# Fitting a minibinder to a Roadblock/LC7 domain

An exposed β-strand beside a helix poses two chemical problems at once: its backbone needs hydrogen-bond partners, and the nearby hydrophobic side chains, interspersed with charged ones, need a complementary cover. Here that site belongs to a Roadblock/LC7 domain-containing protein from Hymenobacter, and the binder has 64 residues. All structures and binding effects are computed estimates, untested by experiment.

Target sequence: MKPKNYRRKATRQSGLSKTNNLIAPPEDQAEQLVHQILAVLPSLRLVAVVDVADGRCQAGWSGLDDVTPQTAAQHSAALVRYQQLAVHQLEEEAVEEMSFLLSTQLHLVRMLPGGQQFLYLVGEKESISLGLVREQLRGQLQPLMLSN

Starting binder: MSKAEKLIVLLFKLMIQAKPIVKLIKKSKSVKAELITSSGRYSVELSGEPLKEAIKIVEEELKQ

Modelled complex:
Amino acid sequence: MKPKNYRRKATRQSGLSKTNNLIAPPEDQAEQLVHQILAVLPSLRLVAVVDVADGRCQAGWSGLDDVTPQTAAQHSAALVRYQQLAVHQLEEEAVEEMSFLLSTQLHLVRMLPGGQQFLYLVGEKESISLGLVREQLRGQLQPLMLSN
Amino acid sequence: MSKAEKLIVLLFKLMIQAKPIVKLIKKSKSVKAELITSSGRYSVELSGEPLKEAIKIVEEELKQ
Repeated sequence: MKPKNYRRKATRQSGLSKTNNLIAPPEDQAEQLVHQILAVLPSLRLVAVVDVADGRCQAGWSGLDDVTPQTAAQHSAALVRYQQLAVHQLEEEAVEEMSFLLSTQLHLVRMLPGGQQFLYLVGEKESISLGLVREQLRGQLQPLMLSN
Repeated sequence: MSKAEKLIVLLFKLMIQAKPIVKLIKKSKSVKAELITSSGRYSVELSGEPLKEAIKIVEEELKQ
């Protein structure tokens, strides 16, 4: 992709892309969120913003050799959908977060405001803790909660 | 089975069915899973033989 002049204008793509088509704000916001999370938690090995309903990866990054953000998004969304169904059927509750502590890795799913997307994180346990992740996420997600 | 036990069992079952995670679970000496809902916090930790048995049970169910 060749960026051009931000101030305006004209490059390989005409100004029509700005005037005639709406930018997809959720994808732009998702990419910004991924960037912000990696800035405060640089040791993470995977970050993805995922649509619950179809497992589409709105934005993501993976430092794992054999895992793409898109593959991680599909598997984690299936997990979230099944857990949401179970929690709702039992008591009309909502899933807010799921975490898994394995021998060397930490995995975390955190629902975003609105309940249509979630954040999926993977990190190494010796570099990061649930407490640290939860603390940093509170600061990064607070503006999204207040923008309603 | 209590509500909390039902939720934890479902969480563990779903965790084992996720392909990227199951490989890591089989290599782990212990696994802790935690679920936070609007009403509470639920967790399970399995290690050693109970973990191996739980993995086997779920894998047998998936084979049908």

The binder's first strand pairs with target residues E96 to L101. Its first helix lies against target L79 to L90, and its second reaches target H75 and L102. Each step modifies the baseline, the best design so far.

## Step 1: L11F

L11F is predicted to be neutral, so the baseline stays. In the first helix, either side chain meets target Q83, M98 and F100, suggesting room for a ring but no clear reward here.

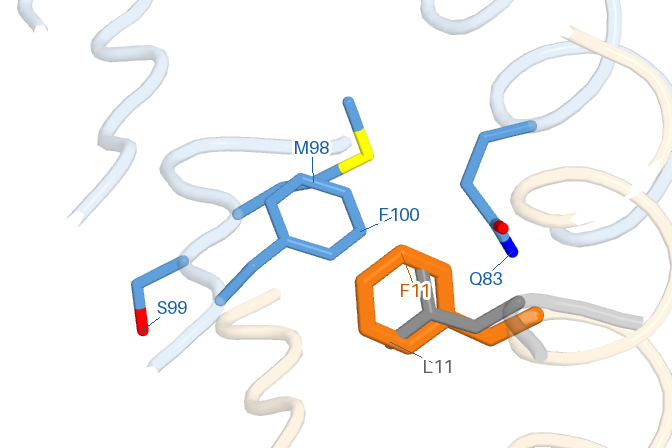
L11F beside target Q83, M98 and F100, with the old side chain gray, the new one orange and target residues blue. The close-ups each come from a single predicted structure, whose polar contacts are dashed; some don't hold up in repeat predictions, and the text doesn't count them.

## Step 2: K6E, I21K and V31T

With K6E, I21K and V31T, the design ranks far worse and is dropped. In the baseline, binder K6 meets target L90, I21 grazes target H107, and V31 rests against target L102. The variant cannot be placed reliably, so lost hydrophobic cover and altered charge are only possible causes.

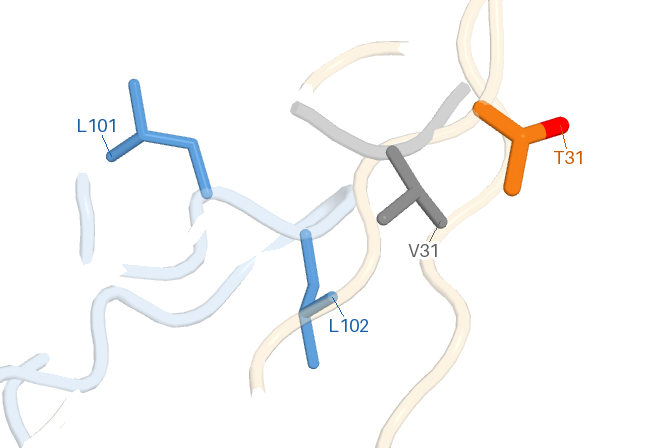
V31T near target L101 and L102, with the variant laid onto the baseline's pose.

## Step 3: K3H and L7K

K3H with L7K ranks about the same and is not kept. In the first helix, H3 loses the salt bridge to target E93, and K7 only brushes target L90, where leucine covered V87 and L90. These contacts seem dispensable in this baseline.

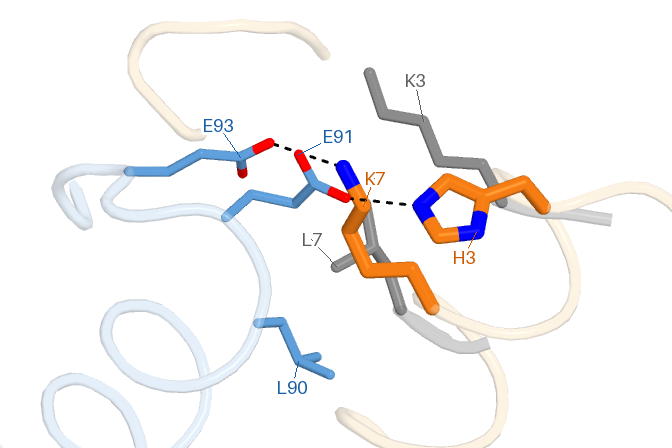
L7K and K3H near target L90, E91 and E93, with the old binder laid onto the new pose.

## Step 4: L24Y and R41W

The prediction for L24Y with R41W is neutral, leaving the baseline unchanged. Second-helix Y24 keeps target L102 and adds Q105, while W41, on the second strand, removes a positive charge near target R134. Binder L11 loses target Q83 and F100, which may offset any gain.

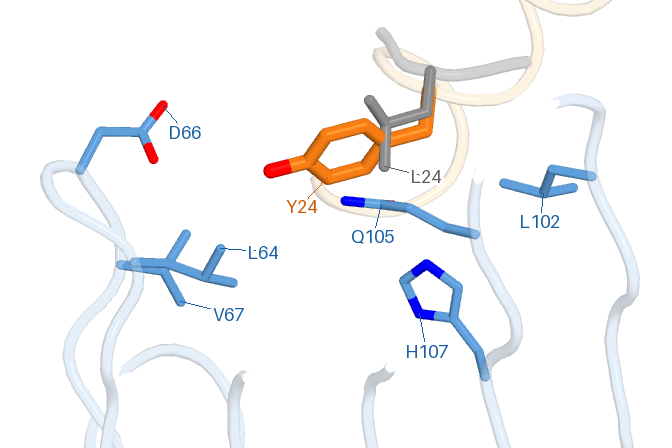
L24Y among target V67, L102, Q105 and H107.

## Step 5: L10V and I21V

L10V and I21V leave the design about as likely to bind, by the model, and neither is kept. Binder V10 still meets target A86, and V21, like isoleucine, only skims the surface near target H107. Both helices appear to tolerate a smaller hydrophobic residue.

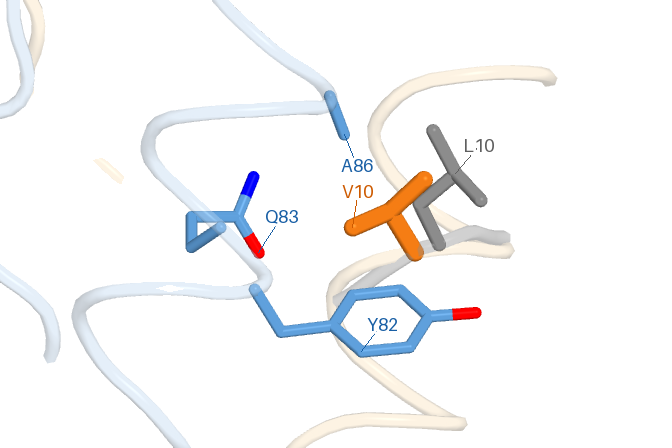
L10V beside target Y82, Q83 and A86.

## Step 6: Q17K and S38P

Together, Q17K and S38P are predicted to be beneficial and enter the baseline. First-helix K17 lies against target Y82, where glutamine had no lasting contact. Loop residue P38 trades serine's hydrogen bonds to target A94 for packing against E93 and E96, and may stiffen the turn. Binder K6 also gains a salt bridge to target E92. Neither change can be credited alone.

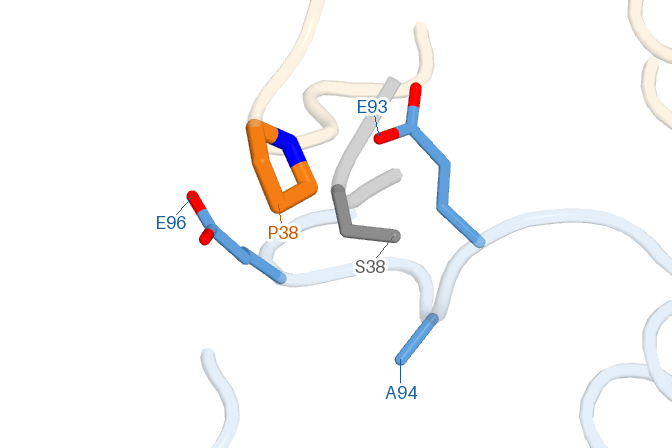
S38P beside target E93, A94 and E96.

## Step 7: L7F and K13M

L7F with K13M ranks worse and is set aside. In the first helix, F7 meets target V87 and E91 instead of E92, and M13 gives up lysine's contact with target Y82. That loss, plus the broken bridge from binder K6 to target E92, may outweigh the ring's packing.

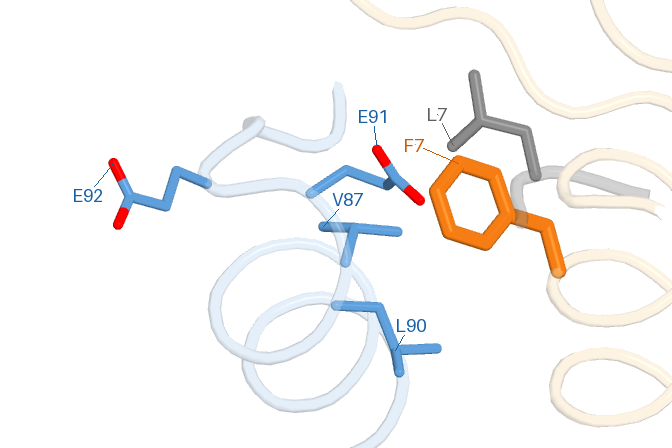
L7F among target V87, L90, E91 and E92.

## Step 8: G40K

G40K is expected to give a weaker binder, so glycine stays. This second-strand position had no stable target contact, and lysine scarcely reaches target E93, which loses its salt bridge to binder K3. Glycine may permit a backbone shape next to the turn that lysine disfavors.

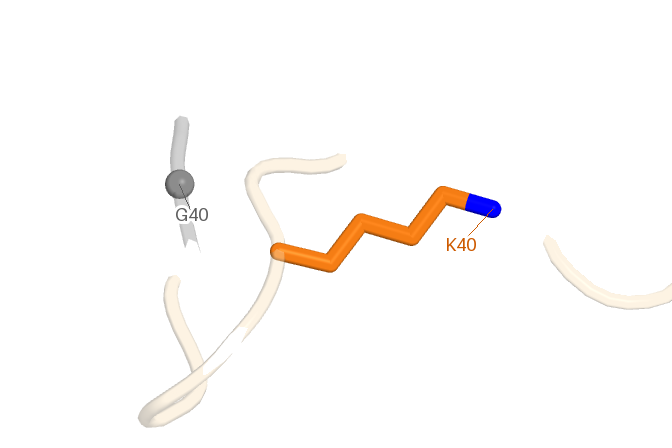
G40K, with no target residue close enough to draw.

## Step 9: P20F and K32P

The model finds P20F with K32P less likely to bind, and the baseline holds. Second-helix F20 leaves target H75 for V67 and H107. Binder P32 retains a backbone hydrogen bond with target L101, so broken strand pairing is not an evident cause. Binder K3 and K6 lose their salt bridges, perhaps reflecting a shifted fit.

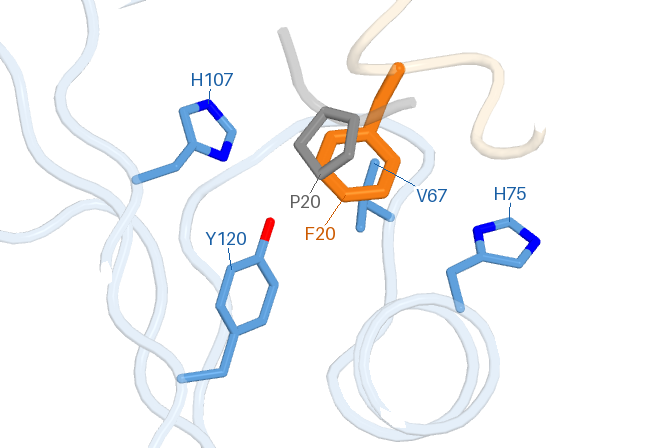
P20F near target V67, H75 and H107, with the old binder laid onto the new pose.

## Step 10: K3E and I36M

K3E plus I36M is predicted to be deleterious and is discarded. Binder M36 preserves strand pairing with target E96 and E97. Binder E3 loses lysine's contacts with target E92 and E93, so repulsion from this acidic loop is plausible, though not isolated.

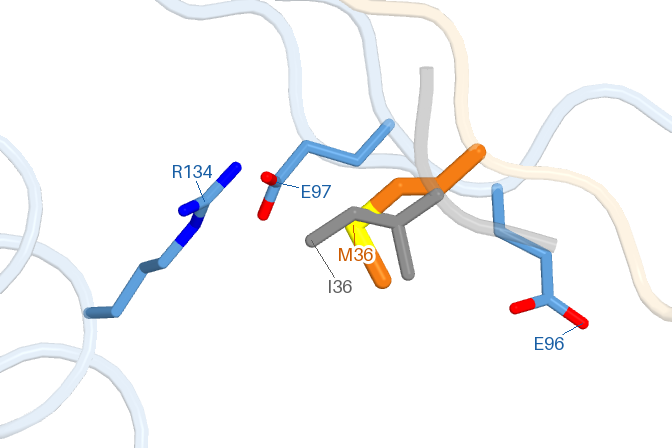
I36M beside target E96, E97 and R134.

## Step 11: L7K, L14I and A33S

Combining L7K, L14I and A33S ranks worse, and none is retained. Binder K7 forms salt bridges with target E91 and E93 as binder K3 loses its own. The branched I14 gains target A86 but loses L79 and M98, and strand residue S33 brings a hydroxyl to target F100. Poorer hydrophobic packing may cost more than the new bridges supply.

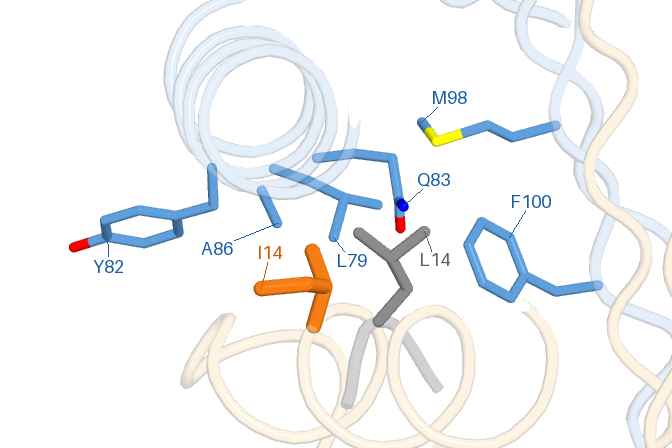
L14I among target L79, Y82, Q83, A86 and M98.

## Step 12: L10A, A18D and I21F

A weaker binder is expected from L10A, A18D and I21F, so the baseline stands. Binder A10 loses leucine's light contacts, and loop residue D18 moves from target L79 to H75. Binder I21 had nestled against target F100, L102 and H107, whereas F21 holds no steady contact, suggesting that the ring fits poorly.

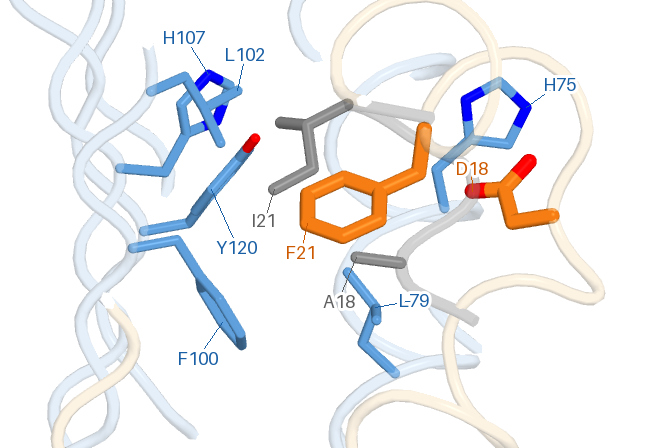
I21F and A18D near target H75, L79, F100, L102 and H107.

## Step 13: L11F, A18D and T37V

With L11F, A18D and T37V, the design ranks better and becomes the baseline. Binder F11 engages target Q83 and M98, which leucine no longer held, and D18 hydrogen-bonds to target H75. On the strand, V37 exchanges a hydrogen bond to target E93 for nonpolar contact with V87. L11F was neutral earlier and A18D belonged to a lower-ranked design, so their value may depend on context, or V37 may supply the gain.

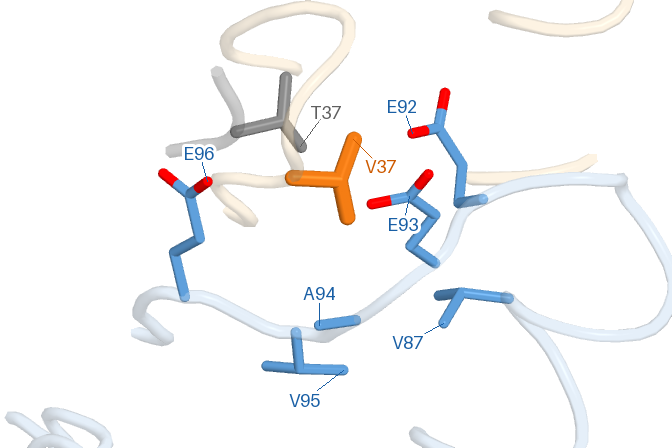
T37V among target V87, E93, A94 and V95.

## Step 14: K6L

K6L is predicted to be strongly deleterious and is rejected. Lysine only grazed target L90, and leucine finds no lasting partner. Binder L7, L10 and F11 lose target V87, A86 and M98 respectively, hinting at a displaced helix. The direct contacts do not explain so large an effect.

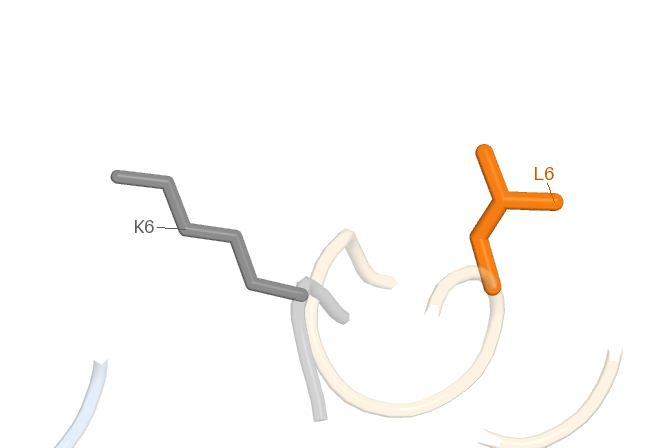
K6L, with the old binder laid onto the new pose and no target residue near enough to draw.

## Step 15: V37R

V37R makes the design far less likely to bind, by the model, so valine stays. No reliable placement emerges. Valine sat against target V87, where a long, charged side chain probably cannot be accommodated.

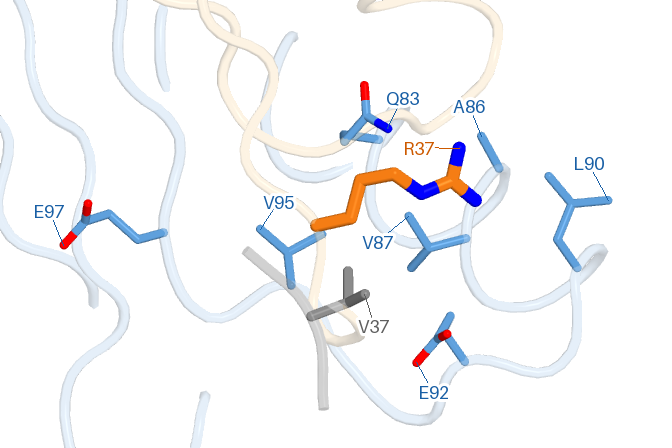
V37R near target Q83, V87 and V95, with the variant laid onto the baseline's pose.

## Step 16: F11L and S30I

F11L with S30I ranks far worse and is dropped. Binder L11 still meets target Q83 and M98 and adds F100, while strand residue I30, like serine, only skims target L101 to S103. Binder L35 loses target Q83, but the contacts do not account for the size of the drop or single out either change.

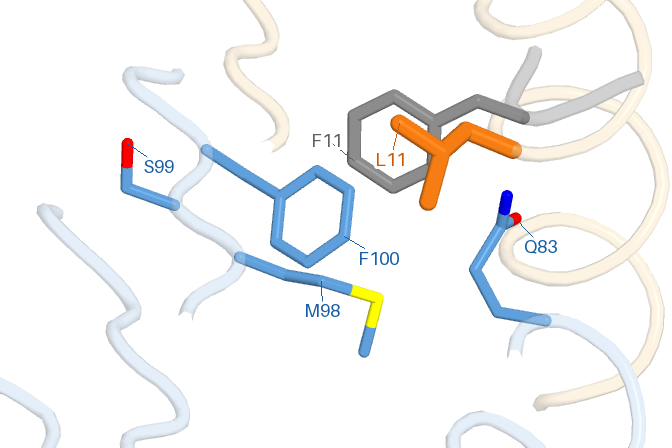
F11L beside target Q83, M98, S99 and F100.

## Step 17: M15L

M15L is expected to yield a stronger binder and joins the baseline. Both side chains reach from the first helix to target F100, so the contacts offer no explanation. Leucine is less flexible and may cover the ring at a lower entropic cost.

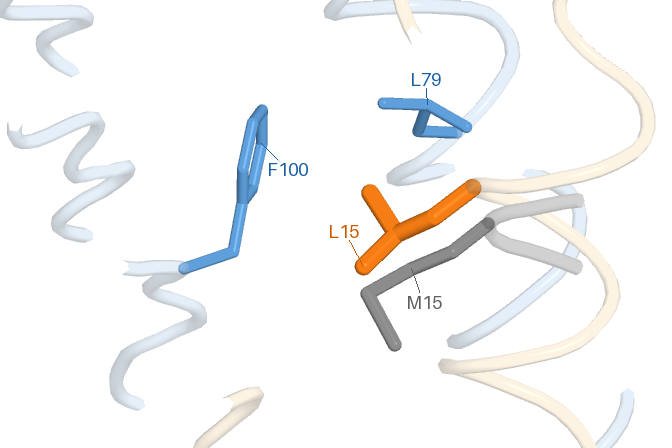
M15L beside target L79 and F100.

## Step 18: L10A

L10A alone is predicted to be beneficial and is kept. Like leucine, alanine lightly touches target Q83 and A86, and it also brushes L90. Binder L14 and I21 gain contact with target L79, so the smaller residue may let the helices settle. The same change appeared in step 12, showing how a combination can hide a useful member.

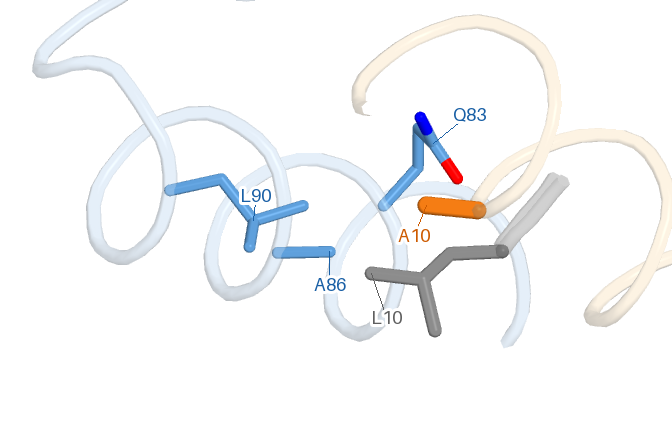
L10A near target Q83, A86 and L90.

## The resulting design

The best design carries L10A, L11F, M15L, Q17K, A18D, T37V and S38P. It ranks far better than the start, and its interface is predicted with confidence.

Final binder: MSKAEKLIVAFFKLLIKDKPIVKLIKKSKSVKAELIVPSGRYSVELSGEPLKEAIKIVEEELKQ

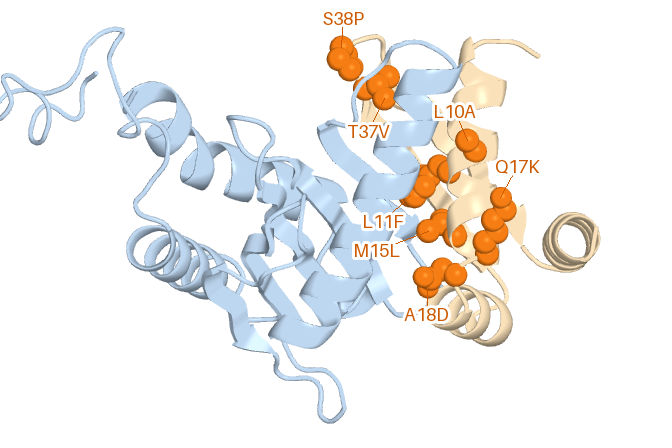
The final complex, with the target pale blue, the binder pale orange and side chains that differ from the start as orange spheres.

## What this target wants

The predictions favor a paired strand flanked by hydrophobic packing. Binder K32, E34 and I36 hydrogen-bond to the target's strand backbone, and E34 forms a salt bridge with target R134. Binder F11, L14, L15 and I21 cover the patch around target L79, Q83, M98 and F100, while binder L24 and V31 cover target L102. Leucine at 15 and a small residue at 10 have support from single changes.

At the edges, the favored binder has lysines at 3 and 6 facing the target's acidic loop, aspartate at 18 for target H75, and compact V37 followed by P38. The last three, like F11 and K17, improved the ranking only in combinations.

The predictions argue against arginine at binder position 37, leucine at 6 and lysine at 40. With less certainty, because other changes came along, they also disfavor an acid at 3 and an aromatic or charged residue at 21.